Researcher: An arginine sits on a strand of our target, the Bacteroidota copper chaperone CopZ, in a site that also holds isoleucines and a cluster of aspartates. The binder is an antibody Fv, numbered sequentially along each chain.

Target: MYADTKQILIFKTNIRTPKDHHAVKNSLDTHQQISQWNIDMQDVDCVLRIESYQVKTHEIIALINSQGYQCSELE

Starting design: VH: EVQLVQSGAEVKKPGESLKISCKGSGYNLRNIQMGWVRQMPGKGLEWMGIISLFRGRTRYSPSFQGQVTISADKSITTAYLQWSSLKASDTAMYYCAREDWTSNGYNIKLWGQGTLVTVSS VL: DIVMTQTPLSSPVTLGQPASISCRSSQSLLNYDGKNRLSWLQQRPGQPPRLLIYEASNRLSGVPDRFSGSGAGTDFTLKISRVEAEDVGVYYCMQNVQLPRTFGGGTKVEIK

Structure prediction before any mutation:
């Protein structure tokens, strides 16, 4: 049995401004399975980074979309 | 545990090309951005640019845009700094630095040992 | 570009006495997430830089507690409460709130 390994998921978003960041902050902060997150709004793709043991990409996409923002997996 | 290992010192003549490397190790390339920092003899630190290893996206300091090429080979966790035509003023120590995009934001946590480049007639 | 200004340029210190280094930025380093994106680096003679303090006041694991960072916005301070011989070197502040990353000019700490 291997020790639990955090997964890193990255997404392209349109979360561009401090207001946009504020709009998603509570949903990401309170998610029980997200260990850490941040958004590089200096990147042209406004990259969202998620640390998690078990969260799936579709869950993050659905969460961000529910806040009114675009989100797709960066591969 | 994790270290950045840079290629060895170089002695070159003006007009020659050069490509130096910085090999990292590790997990989750999605977190890793490799930066290059110049330190001219007796001078301070100058940020040159950064590359996302996973995405291959490069961003340069305006002072270095068009002067050097930053590239990467993610299959071996390696970043490169390259000159097409060296000048004597390129004589300096060049550090690679790993920015981790982690829970503590962007931090330059790891530094390579440096690559001394000497360019002289 | 954010200009980072360090003072003093040189800080000769008697062994065991405190040292204080100031860093001022041309723009606020307070990020939208409430964190001040200011780091302190140490470069011992002949060595690469190493990170001491991130986010203005957080010591990296393994950094002695005699190093402390403080400040917010545009004014930041690194203090060494009791300078030891191994603390000799050049200290840099660096901002990482935006690209390009920019460094202060450095402060040389030496034993007098």

Modeller: That arginine is R49. All structures and binding effects here are model predictions, so experiments might show something different.

Researcher: The first step is VH R30K with VL L99Y. The arginine rests on target I8 and I10, and the leucine's backbone hydrogen-bonds to target Q42. What happens?

Modeller: It is a predicted gain, and both changes stay. Those contacts persist, while VH K30 adds a hydrogen bond to the I8 backbone and VH S103 adds one to target Q36. These bonds may help, but neither change is tested alone.

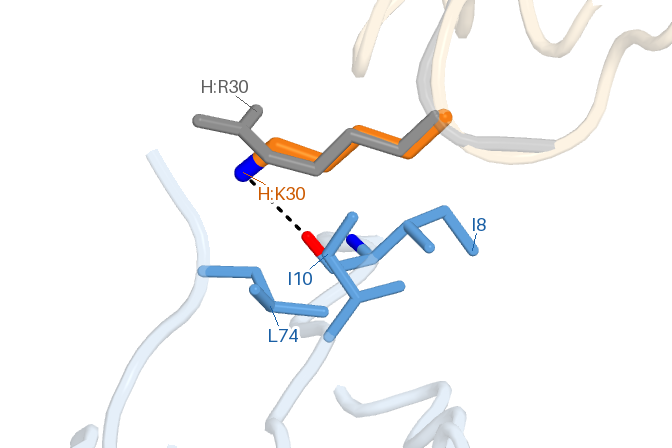
VH R30K beside target I8, I10 and L74, with the old side chain gray, the new one orange and target residues blue. Only one of the repeated predictions is pictured each time, with dashes for its possible hydrogen bonds; the text follows the consensus of the predictions, so the two can differ.

Researcher: And VH N31L/T102L? N31 touches target I8 and hydrogen-bonds to R49, while the T102 backbone bonds to target N38.

Modeller: The pair is predicted to be harmless but no better, so it is dropped. VH L31 still touches I8, but both bonds go, as does one from VH W101 to N38. The contacts don't explain why this costs so little.

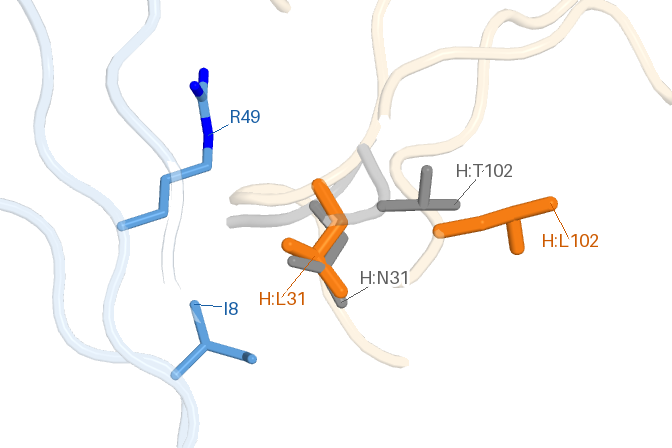
VH N31L/T102L with target I8 and R49.

Researcher: VH R55 lies against target I10 and L74 and forms salt bridges with D43 and D45. What does R55T do?

Modeller: It scores below the best design so far. Threonine keeps only the L74 contact, probably because a short, neutral side chain cannot reach and pair with the aspartates.

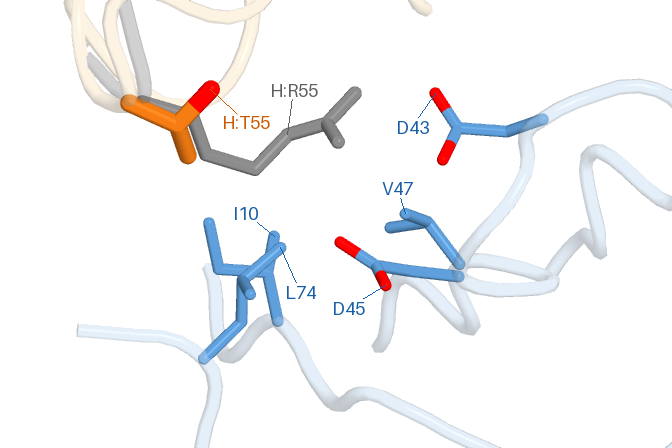
VH R55T with target I10, D43, D45, V47 and L74.

Researcher: Next is VH R57L with VL Y32R. The arginine pairs with target D45; the tyrosine touches target H21 and M41 and hydrogen-bonds to the I39 backbone.

Modeller: A large predicted loss. The model cannot place this binder reliably, so there are no new contacts to read. Losing the salt bridge, the aromatic ring or both could be responsible.

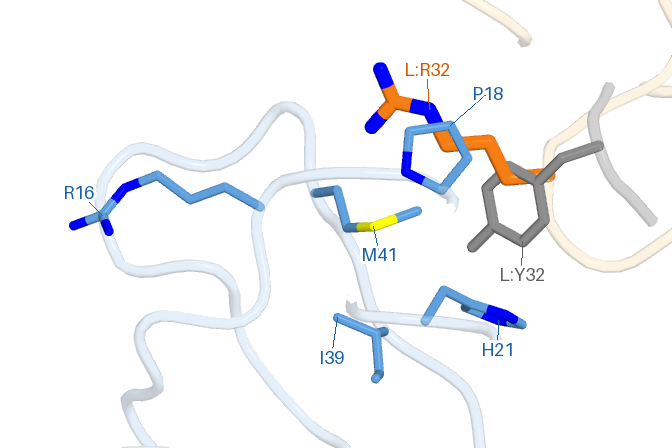
VL Y32R with target R16, P18, H21, I39 and M41.

Researcher: What about VH T102M/Y106R? The T102 backbone bonds to target N38, and Y106 only grazes target D40.

Modeller: This scores far above the best design so far and replaces it. The binder shifts, and VH M102 settles against target I8, Q36, R49, I50 and E51. VH R57 gains a salt bridge to target D43, and VH R59 to D40 and D43. Long, flexible methionine plausibly fits the strand surface well. VH R106 has no lasting contact, though it may contribute indirectly.

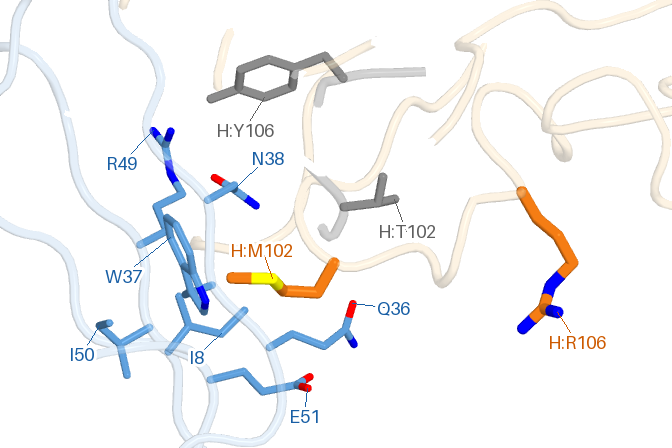
VH T102M/Y106R with target I8, Q36, N38, R49, I50 and E51.

Researcher: Then VH M102N replaces that methionine lying across the target's strands.

Modeller: Binding is far less likely, by the model. Asparagine merely brushes target Q36 and N38, which suggests that this spot rewards a longer, nonpolar side chain.

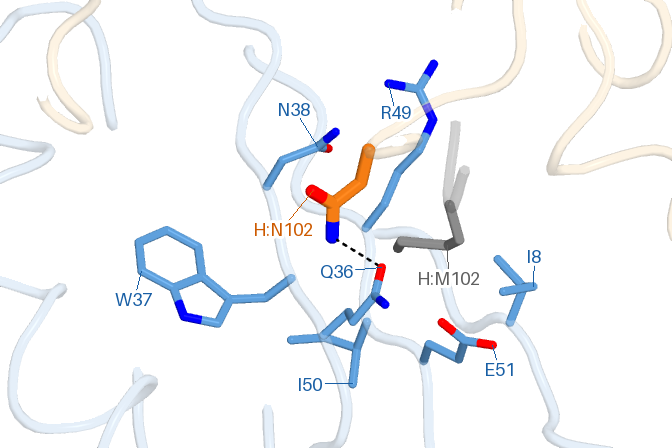
VH M102N with target I8, Q36, N38, R49, I50 and E51.

Researcher: VH M102A/S103G changes the same methionine, plus a serine that skims target Q36. How does it fare?

Modeller: It is predicted to be very harmful. The binder moves, VH A102 holds no contact, and the VH G103 backbone bonds to target N38. Lost methionine packing is a likely cause, though glycine may also loosen the loop.

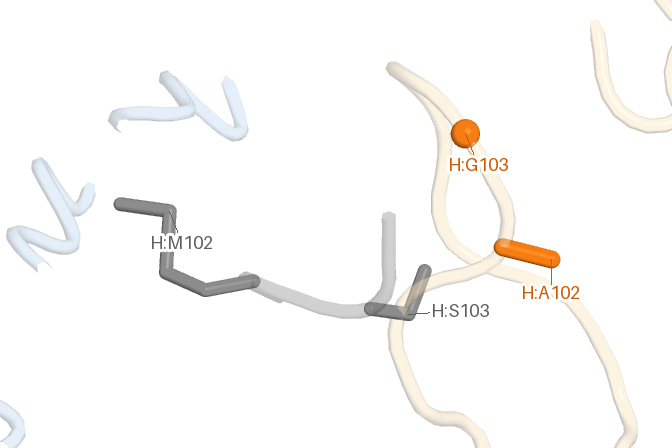
VH M102A/S103G, with the old binder laid onto the new pose and no target residue near enough to draw.

Researcher: And VH R57E/S103G? R57 now pairs with target D43 and D45, while S103 just reaches target Q36.

Modeller: That scores far below the best design so far, with no dependable binding position. Glutamate would probably repel the aspartates, but the glycine may share the blame.

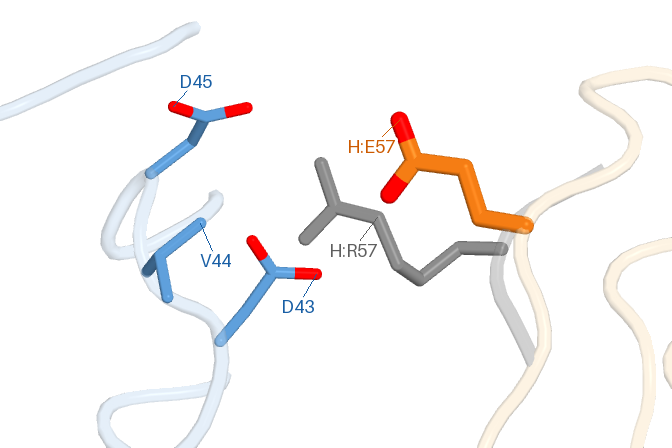
VH R57E laid onto the earlier design's pose, with target D43, V44 and D45.

Researcher: In VH W101F/N104A, the tryptophan lies on target D40 and R49 with its backbone bonded to N38, and the asparagine hydrogen-bonds to target Q36.

Modeller: Predicted binding is about level, and the pair is not kept. VH F101 retains the N38 bond and R49 contact, while VH A104 makes no stable contact. A smaller aromatic ring seems adequate here.

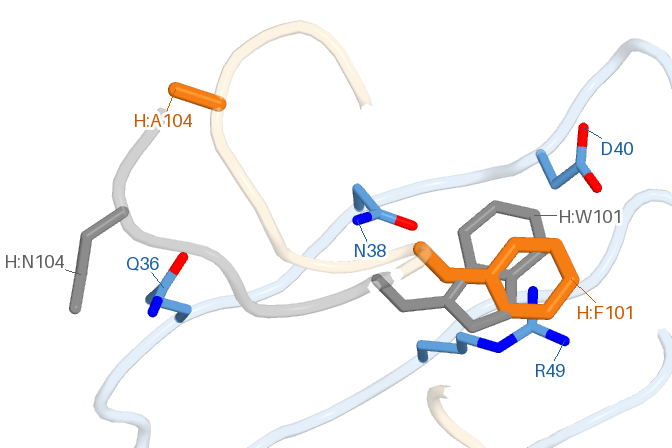
VH W101F/N104A with target Q36, N38, D40 and R49.

Researcher: VH S52 hardly meets target R49. What comes of S52D?

Modeller: It is predicted to be helpful and is carried forward. The aspartate forms a salt bridge with R49, and the VH N104 backbone gains a bond to target Q36. Charge pairing is the likely reason, perhaps also offsetting the repulsion between R49 and nearby VH R55.

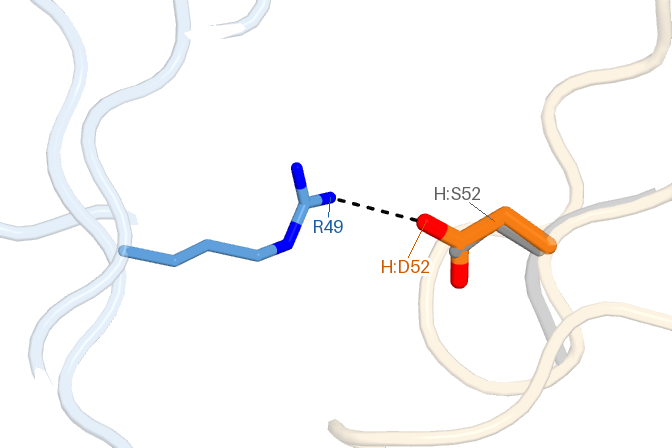
VH S52D with target R49.

Researcher: What of VH W101F/S103G? The tryptophan still contacts target N38, D40 and R49, and the serine grazes Q36.

Modeller: The predicted loss is large. The binder shifts: VH F101 lies on target N38, I39, D40, V47 and R49, the VH G103 backbone bonds to N38, and VH D52 loses its salt bridge. Since phenylalanine is tolerated in an earlier background, glycine is the likelier culprit.

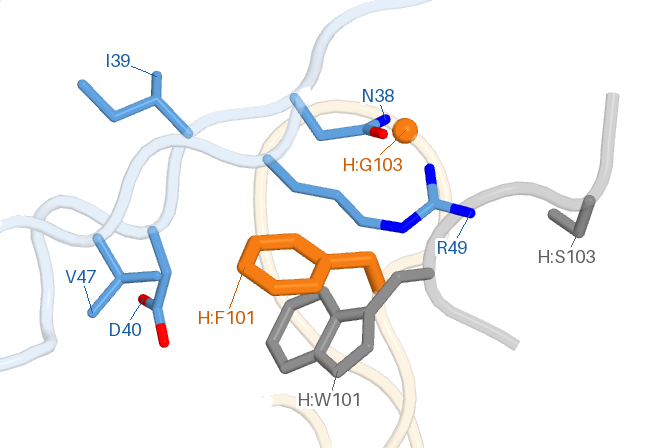
VH W101F/S103G with target N38, I39, D40, V47 and R49.

Researcher: VH R57Y/N104T replaces an arginine paired with target D43 and D45, and the asparagine whose backbone bonds to Q36.

Modeller: By the model, this is much less likely to bind. The tyrosine only brushes D43, and the threonine has no lasting contact. The missing positive charge probably matters, though the two effects cannot be separated.

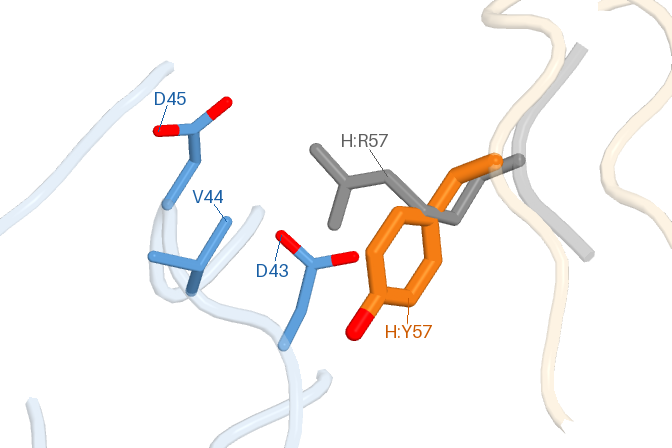
VH R57Y with target D43, V44 and D45.

Researcher: How about VH N31I/F54D? N31 touches target I8, and F54 rests on target I10.

Modeller: It scores far below the best design so far. VH I31 keeps the I8 contact, but VH D54 leaves I10 and just reaches target E75. Trading a nonpolar ring for an acid near another acid looks unfavorable, and the isoleucine may cost something too.

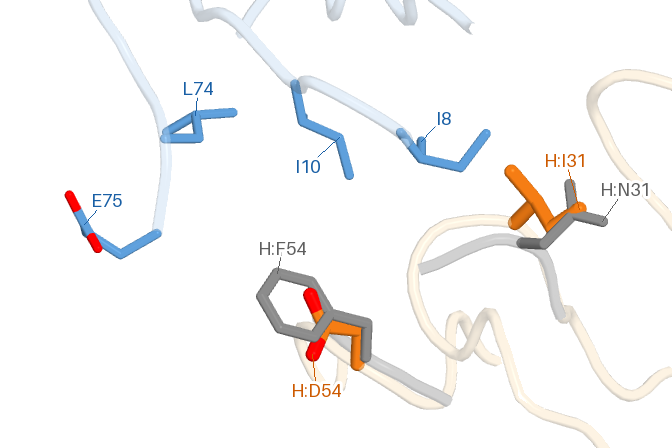
VH N31I/F54D with target I8, I10, L74 and E75.

Researcher: And VH N31L alone, at that contact with target I8?

Modeller: A large predicted loss. Leucine still touches I8, but VH M102 loses I8, VH N104 loses its backbone bond to target Q36, and VL Y32 loses target P18. This change is tolerated earlier alongside VH T102L, so its effect seems to depend on its neighbors; here it may disturb the methionine.

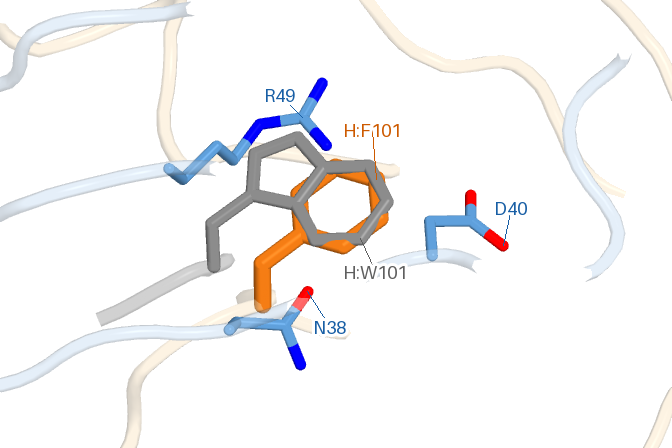
VH N31L with target I8 is considered apart from this view, which shows VH W101F with target N38, D40 and R49.

Researcher: One step belongs just before that leucine change, on the same design: VH R55T/W101F. The arginine pairs with target D43 and D45 close to R49, and the tryptophan contacts N38, D40 and R49.

Modeller: It is predicted to be harmful, though less so than the VH N31L step that follows it. VH T55 only skims target R49 and L74, while VH F101 lies on N38, D40 and R49 without the backbone bond. As with R55T alone, the lost salt bridges are the likely cost.

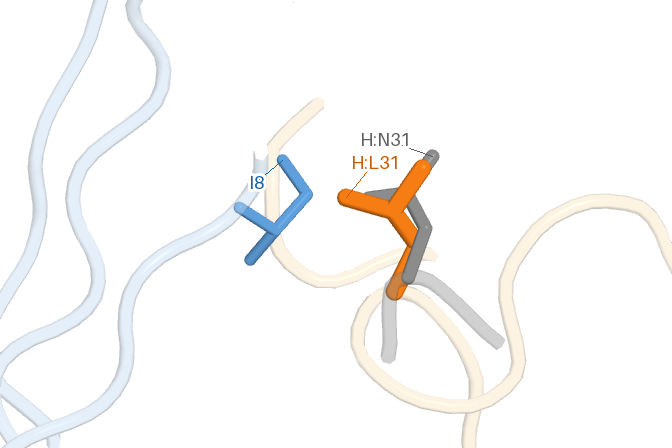
VH N31L with target I8.

Researcher: Now VH R57K with VL Y32T. The arginine bridges target D43 and D45, and the tyrosine lies against target P18, H21 and M41.

Modeller: The pair scores about even with the best design so far and is not adopted. Lysine keeps a salt bridge to D43, and threonine touches and hydrogen-bonds to H21. Each seems to preserve enough of the old role.

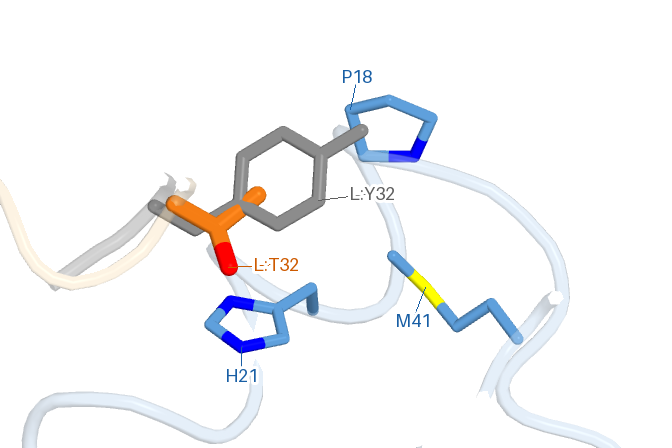
VL Y32T with target P18, H21 and M41.

Researcher: What does VH R57H do at that same pair of target aspartates?

Modeller: It brings a predicted loss. Histidine only grazes target D43, V44 and D45, and VH R59 loses its salt bridges too. Being shorter and mostly neutral, histidine probably cannot stand in for arginine as lysine can.

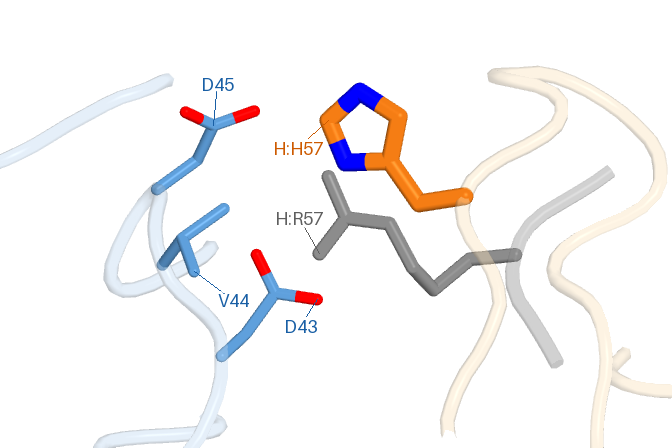
VH R57H with target D43, V44 and D45.

Researcher: Which design is best overall?

Modeller: The one with VH R30K/S52D/T102M/Y106R and VL L99Y. It scores far above the start, with a confidently predicted interface.

Final design: VH: EVQLVQSGAEVKKPGESLKISCKGSGYNLKNIQMGWVRQMPGKGLEWMGIIDLFRGRTRYSPSFQGQVTISADKSITTAYLQWSSLKASDTAMYYCAREDWMSNGRNIKLWGQGTLVTVSS VL: DIVMTQTPLSSPVTLGQPASISCRSSQSLLNYDGKNRLSWLQQRPGQPPRLLIYEASNRLSGVPDRFSGSGAGTDFTLKISRVEAEDVGVYYCMQNVQYPRTFGGGTKVEIK

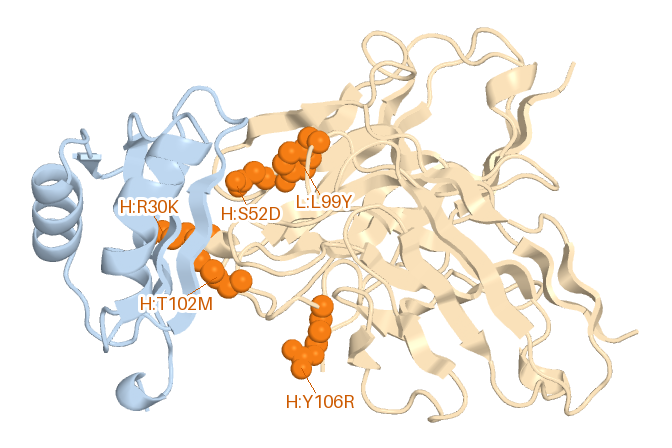
The final complex, with the target pale blue, the binder pale orange and side chains that differ from the start as orange spheres.

Researcher: So what does this target want from a binder?

Modeller: The predictions favor long, positive side chains at VH 55, 57 and 59 facing target D40, D43 and D45, and an aspartate at VH 52 facing target R49. They favor methionine at VH 102 across the strands, with aromatic rings at VH 101 against R49 and probably VH 54 against target I10. VH K30 and N31 cover target I8, while VL Y32 and Y99 reach target H21 and Q42.

They argue against removing the positive charge at VH 55 or 57, shortening VH M102, or putting a branched nonpolar residue at VH 31 alongside that methionine. Glycine at VH 103 and an acid at VH 54 also look worth avoiding, though neither is tested alone.